# Shaping a nanobody interface against a cyanobacterial nucleotidyltransferase

The target, a nucleotidyltransferase from Cyanobacteriota: MIDQATIYQRLNLTPEQLADFCKQHHILELSLFGSILRDDFRAESDVDVMVQFHPDAHPTFSTLDDMETELKTLFDRDVDLITRKGIEASRNHLRRHNILSSAQVIYGTRSTVSTGHAPISRTDHDLHSSVHQKSVSE

The starting nanobody (VHH): QVQLVESGGGLVQAGGSLRLSCAASGSISSIYTMGWYRQAPGKERELVAAIFNYGGRTYYADSVKGRFTISRDNAKNTVYLQMNSLKPEDTAVYYCAAYDRPSRTTYWGQGTQVTVSS

Predicted complex (target, then binder):
Amino acid sequence: MIDQATIYQRLNLTPEQLADFCKQHHILELSLFGSILRDDFRAESDVDVMVQFHPDAHPTFSTLDDMETELKTLFDRDVDLITRKGIEASRNHLRRHNILSSAQVIYGTRSTVSTGHAPISRTDHDLHSSVHQKSVSE
Amino acid sequence: QVQLVESGGGLVQAGGSLRLSCAASGSISSIYTMGWYRQAPGKERELVAAIFNYGGRTYYADSVKGRFTISRDNAKNTVYLQMNSLKPEDTAVYYCAAYDRPSRTTYWGQGTQVTVSS
Repeated sequence: MIDQATIYQRLNLTPEQLADFCKQHHILELSLFGSILRDDFRAESDVDVMVQFHPDAHPTFSTLDDMETELKTLFDRDVDLITRKGIEASRNHLRRHNILSSAQVIYGTRSTVSTGHAPISRTDHDLHSSVHQKSVSE
Repeated sequence: QVQLVESGGGLVQAGGSLRLSCAASGSISSIYTMGWYRQAPGKERELVAAIFNYGGRTYYADSVKGRFTISRDNAKNTVYLQMNSLKPEDTAVYYCAAYDRPSRTTYWGQGTQVTVSS
């Protein structure tokens, strides 16, 4: 397990910046996995990000794309964004196990550097799935 | 312009399975995301599953956790939604959708009815 201060230093990021992003996007918990947590992390490395949404979130194609774009800006590098629900649903049991066992929370109830009002969650499902649509294509 | 053609809907008993297909055609080179929304009577349309970046990352709504699988055949420009362990609560019109990133436009299919009887 890497020290969270080192993670924020690697990303040139403050906990407040991350907390503001997460609150804006209704994110309950944000975790990192992959090379950002290891000694082989390089200046050009992608960052692997896993999010868990609040139940009141209403993801759409455009909001998910906006999150990815904003994270790329915030981290100043490419990101690979997945959701906790997506990986929990994965039929690739080895990948699912490896990600869920190695991911480190940097925003949420268990993060000591996060000052946000993230709800406590032990197991969570995104119970809110709705689409903000103005028209139907025809 | 982008055209989306859905197929595979129908009537199925609870616990059953269906596979939806959606073929995309037209000006699809800038389509970043494809997937499925659904709308039950009296409810808002909700995003059910999405596949990004030519079959890379996926998204699933919590309500379909572990039961639905989205996949893409890039050679056919077709996405599939495998729906297993169907419940009456899954009854809805399912809409294929595609997202054009540069224009921030979502294109919609006409929808296909899925009805799950108890």

The site includes a target helix carrying hydrophobic F61 and L64 beside acidic D65, D66 and E68, a strand spanning D80 to T83, and neighbouring residues. Numbering is sequential along each chain, not an antibody scheme.

All structures, gains, losses and neutral effects here are computational estimates, not measurements. Each candidate makes swaps in the template, the best nanobody so far.

## Around the target's F61 helix

A98M/Y107S changes two CDR3 residues: A98 grazes target F61, and Y107 has no lasting contact. The predicted result is a neutral change, so the template stays. The pose shifts, but M98 still only grazes F61 and S107 stays unengaged, suggesting that neither side chain contributes much.

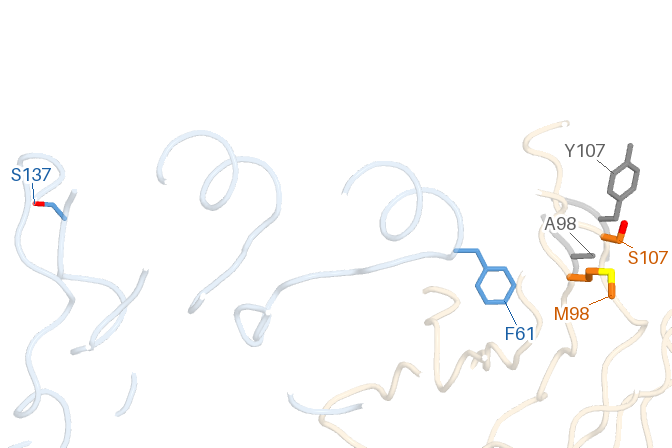
A98M/Y107S with target F61; close-ups show old side chains in gray, new ones in orange and target residues in blue. Throughout, dashed lines are the polar contacts of just the one model drawn; only those that persist from model to model count as bonds in the text.

F52T/Y99F replaces F52, which rests on target L64, and Y99, which covers target F61, S62 and D65. With these swaps, binding is predicted to be better, and the candidate becomes the template. T52 makes no stable contact, while F99 keeps the same partners. In a shifted pose, binder R104 gains a hydrogen bond to target S62 and a salt bridge to D65, perhaps outweighing bonds lost at target L81 and K85. Neither swap can be credited alone.

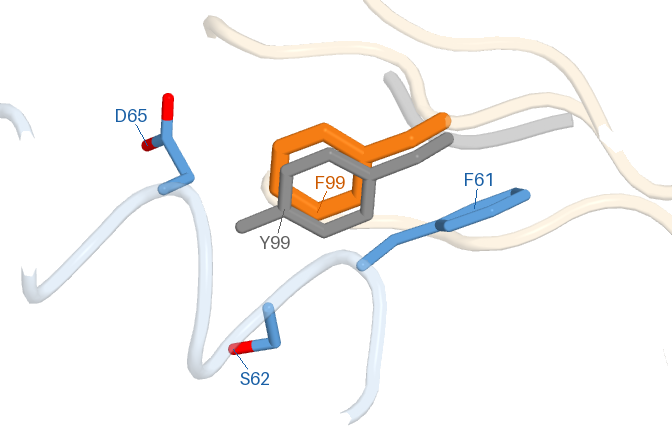
Y99F with target F61, S62 and D65.

Y32F/G35A alters CDR1, where Y32 hydrogen-bonds to target E68 and G35 brushes target F61. This variant is modelled to bind far more loosely and is dropped. It adopts a different pose, with F32 against F61 and A35 out of steady contact. Losing the hydroxyl may release an anchor, or the added methyl may crowd the space F61 occupied.

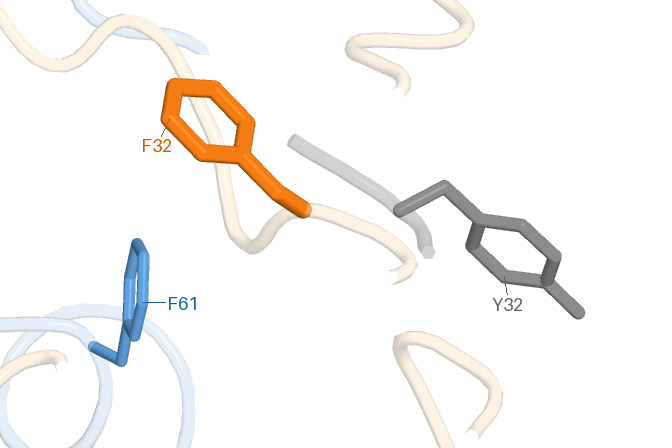
Y32F with target F61, the old binder overlaid on the new pose.

## CDR2 and the target's strands

Y59K/A98Q replaces Y59, nestled against target F53, P59, L64 and T83, and A98, at the edge of target F61. One would expect this variant to bind much more weakly than the template, which is retained. No reliable pose emerges, so explanations are tentative, but a charged, flexible lysine seems a poor substitute for a ring on this largely hydrophobic patch.

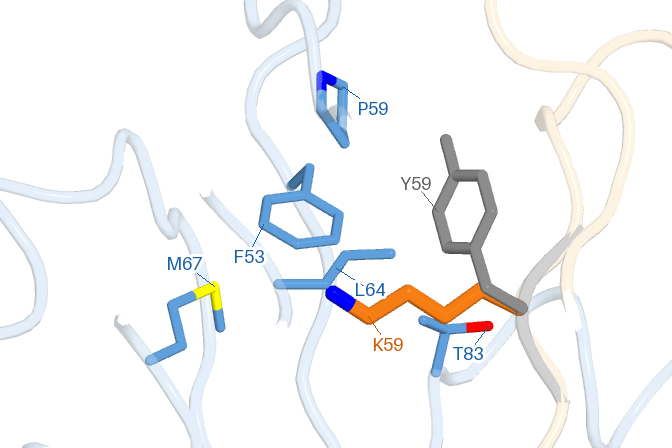
Y59K overlaid on the template pose, with target F53, P59, L64 and T83.

A50L/R57Y/Y59M changes that same tyrosine, along with A50, which touches target F61, and R57, which forms salt bridges with target E68 and D80. The computed consequence is greatly weakened binding, and the swaps are discarded. The model cannot place the binder with confidence. Tyrosine cannot replace arginine's charge, leucine may crowd F61, and methionine lacks a flat ring; any of these could matter.

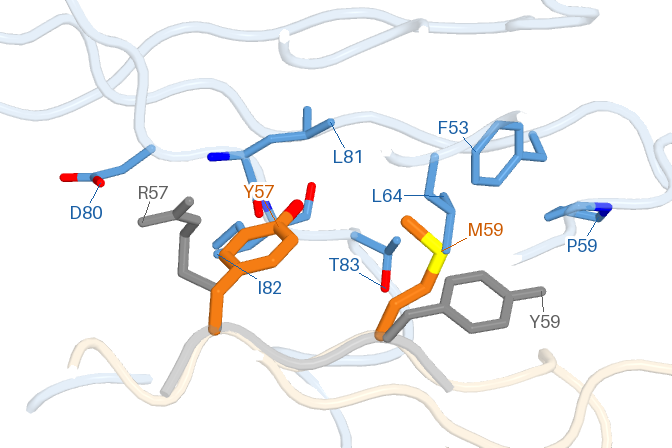
R57Y/Y59M overlaid on the template pose, with target F53, P59, D80 and I82.

## The CDR loops along the helix

T33I/M34W/R104L involves T33, lying against target F61, M34, just reaching it, and R104, bonded to target S62, D65 and D66. In summary, the prediction is a large setback, leaving the template unchanged. There is no dependable pose to inspect. Leucine forfeits arginine's salt bridges, and tryptophan may overfill a position that usually faces the nanobody core.

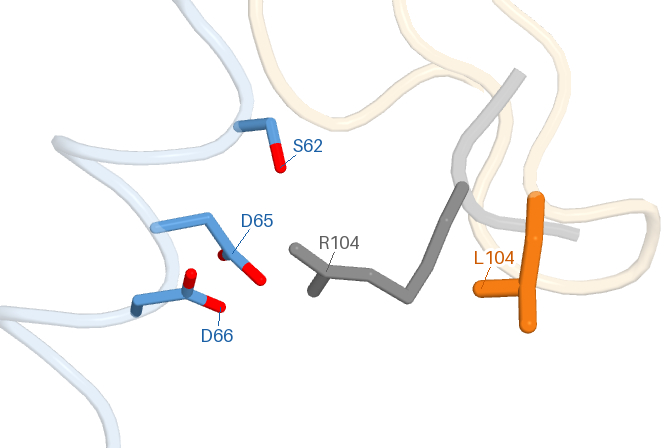
R104L overlaid on the template pose, with target S62, D65 and D66.

F99H/T106Q changes two residues touching target F61, with F99 also covering S62 and D65. If these swaps are made, binding is expected to be much poorer, so they are not kept. The pose is uncertain, but more polar side chains plausibly make a worse enclosure for the F61 ring.

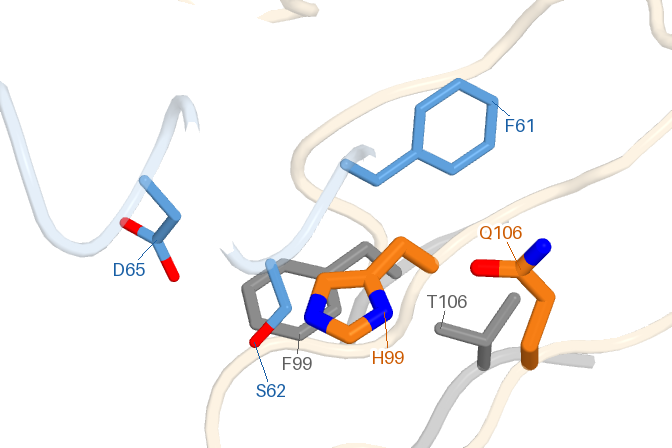
F99H/T106Q with target F61, S62 and D65.

T33L/F99Y also changes two neighbours of target F61, returning tyrosine to the position over S62 and D65. This candidate is predicted to bind about like the template, which stays. The pose shifts, L33 meets F61, and Y99 adds a hydrogen bond to target D65. An extra bond evidently does not guarantee a net gain.

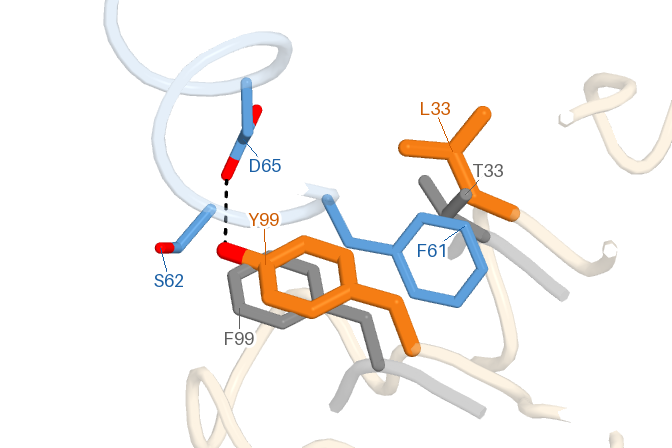
T33L/F99Y with target F61, S62 and D65.

T33I/T52Y replaces T33, beside target F61, and T52, which has no regular partner. One would expect this variant to bind more tightly, and it becomes the template. I33 lies against F61, while Y52 only skims target L64 and E68. As the pose shifts, binder Y54 hydrogen-bonds to target D80, and binder R57 bonds to the target's L81 backbone and meets I82, though contacts with target S62 and K85 are lost. A more hydrophobic neighbour for F61 and closer seating on the strand may both help.

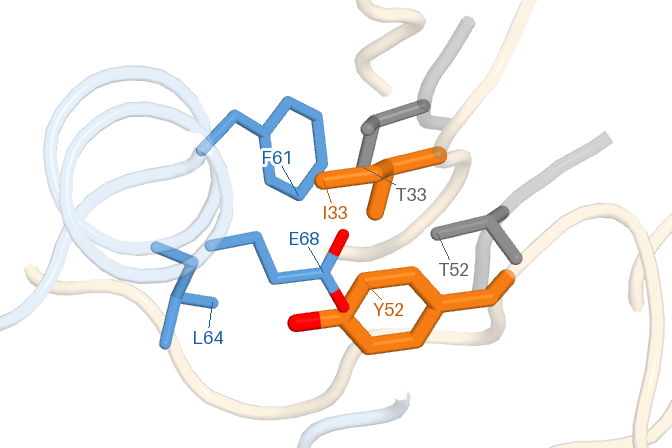
T33I/T52Y with target F61, L64 and E68.

Y32Q/A50K changes Y32, which leans on and hydrogen-bonds to target E68, and A50, next to target F61. The predicted consequence is severely weakened binding, and the template stands. No convincing pose is found. Lysine probably brings too much length and charge beside F61, although losing the tyrosine may also cost.

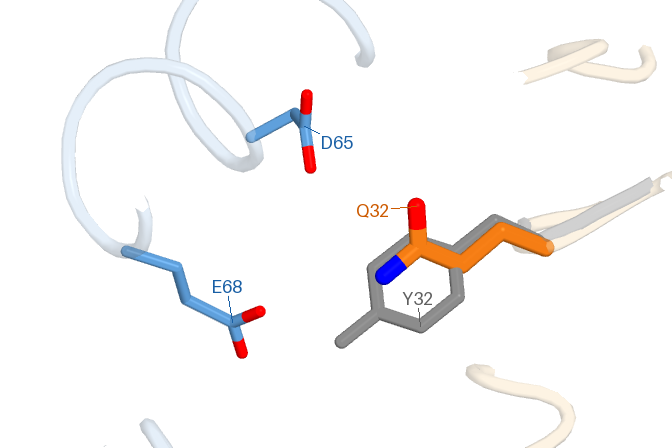
Y32Q overlaid on the template pose, with target D65 and E68.

## Across the strand and helix

Y52H/R57E replaces Y52, lightly touching target L64 and E68, and R57, which pairs with target E68 and contacts the L81 backbone and I82. This binder is computed to hold the target far more loosely and is set aside. H52 grazes E68. E57 still meets I82 but puts negative charge near target D80, which loses its hydrogen bond to binder Y54. Repulsion in place of a salt bridge is the likely problem.

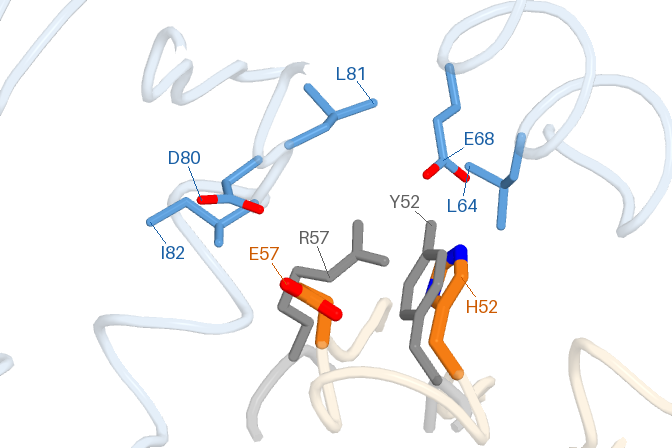
Y52H/R57E with target L64, E68, D80, L81 and I82.

G56D/T58Y/F99Y changes G56, just reaching target R95, T58, brushing target T83 and G86, and F99, over target F61, S62 and D65. The prediction amounts to an improvement, and all three swaps enter the template. D56 forms a salt bridge with R95, Y58 hydrogen-bonds through its backbone to T83, and Y99 adds a bond to D65 while keeping its packing. Since F99Y earlier appeared in a neutral pair, the CDR2 swaps may matter more, but none is isolated.

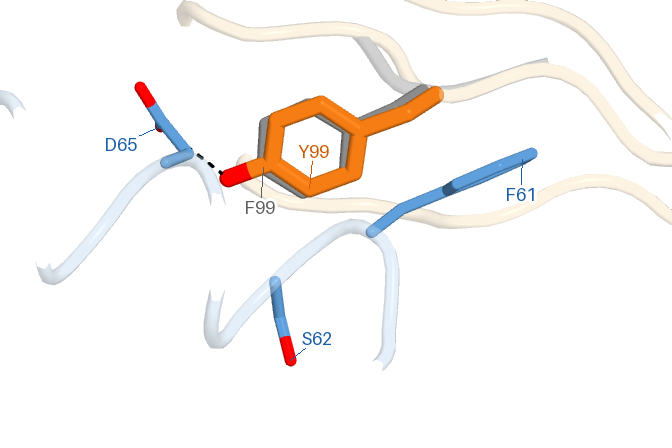
F99Y with target F61, S62 and D65.

M34F/Y54N replaces M34, at the fringe of target F61, and Y54, hydrogen-bonded to target D80. With these swaps, predicted binding is comparable, and the template is retained. F34 remains peripheral, N54 has no lasting partner, and binder A50 loses its contact with F61. The bond to D80 appears dispensable here.

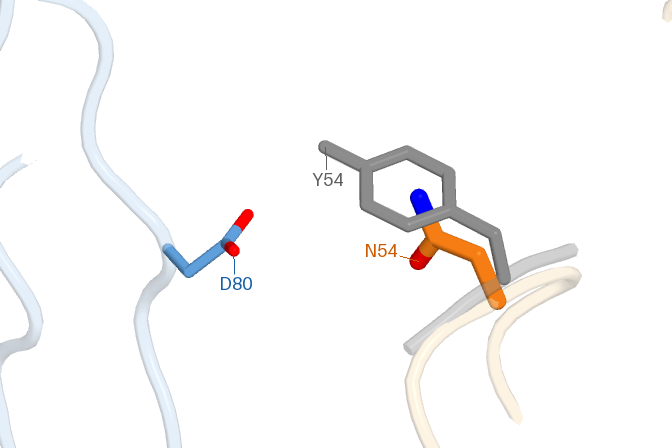
Y54N with target D80.

R57L/Y99R changes R57, engaged with target E68, L81 and I82, and Y99, which covers target F61 and S62 and bonds to D65. The model has this candidate binding much more loosely, so it is dropped. L57 touches L81 and I82 but makes neither of arginine's polar bonds. R99 still meets F61 and S62 and forms a salt bridge with D65, while binder Y32 switches from target E68 to D65. The new bridge apparently cannot repay the combined losses.

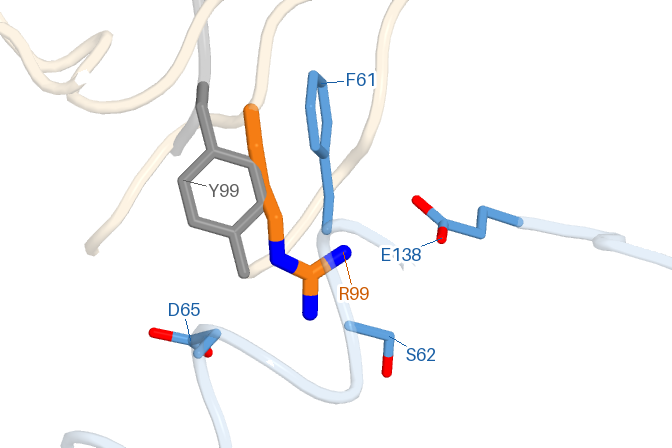
Y99R with target F61, S62 and D65.

G35S/Y58F/Y59W alters G35, grazing target F61, Y58, backbone-bonded to target T83, and Y59, now resting on target F53 and P59. One would expect far weaker binding than with the template, which remains. No trustworthy pose results. Phenylalanine could keep a backbone bond, so added bulk at binder position 35 or 59 is the likelier cause.

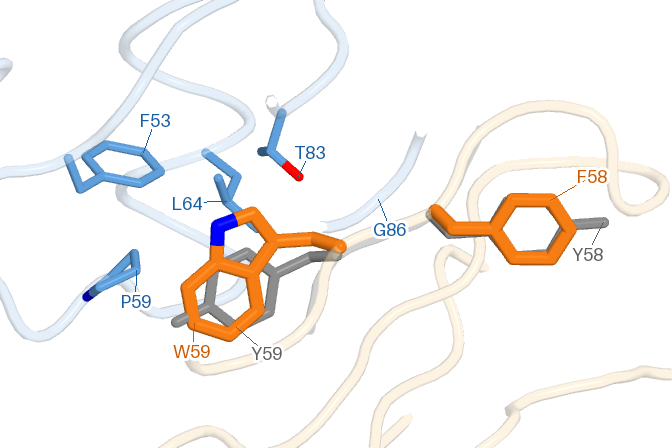
Y58F/Y59W overlaid on the template pose, with target F53, P59, L64 and T83.

Y58I/Y99V replaces the tyrosines at target T83 and over target F61, S62 and D65, respectively. The modelled consequence is sharply weakened binding, and the swaps are not adopted. With the pose unresolved, one plausible reading is that valine is too short to cover the helix as a ring does.

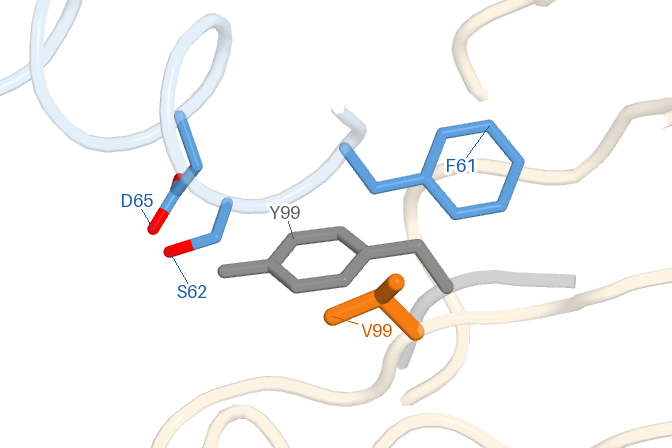
Y99V with target F61, S62 and D65.

## The whole interface

The best design carries T33I/F52Y/G56D/T58Y relative to the start, with Y99 restored, and is predicted, in a confident pose, to bind far better than the starting nanobody.

Its sequence: QVQLVESGGGLVQAGGSLRLSCAASGSISSIYIMGWYRQAPGKERELVAAIYNYGDRYYYADSVKGRFTISRDNAKNTVYLQMNSLKPEDTAVYYCAAYDRPSRTTYWGQGTQVTVSS

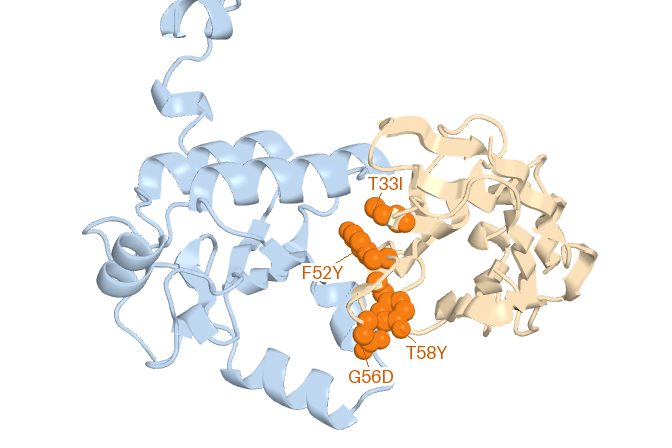
The final complex, with the target pale blue, the binder pale orange and side chains that differ from the start as orange spheres.

The predictions favor a snug, largely hydrophobic enclosure for target F61, built from binder I33, A50, A97, Y99 and T106 with framework Y37 and L47. They favor phenylalanine or tyrosine at binder position 99, and tyrosine at 59 against target F53 and P59.

Around this core they favor complementary charge: binder R57, R101 and R104 facing the target's acidic D65, D66 and E68, binder D56 facing target R95, and binder K65 facing target E88. Binder Y32 and the backbone of Y58 add hydrogen bonds, while Y54 and Y107 appear replaceable.

Because swaps come in groups, individual blame is uncertain. Still, the predictions argue against enlarging binder G35 or A50, removing positive charge at 57 or 104, replacing Y32 or Y59, and putting histidine, arginine or valine at 99.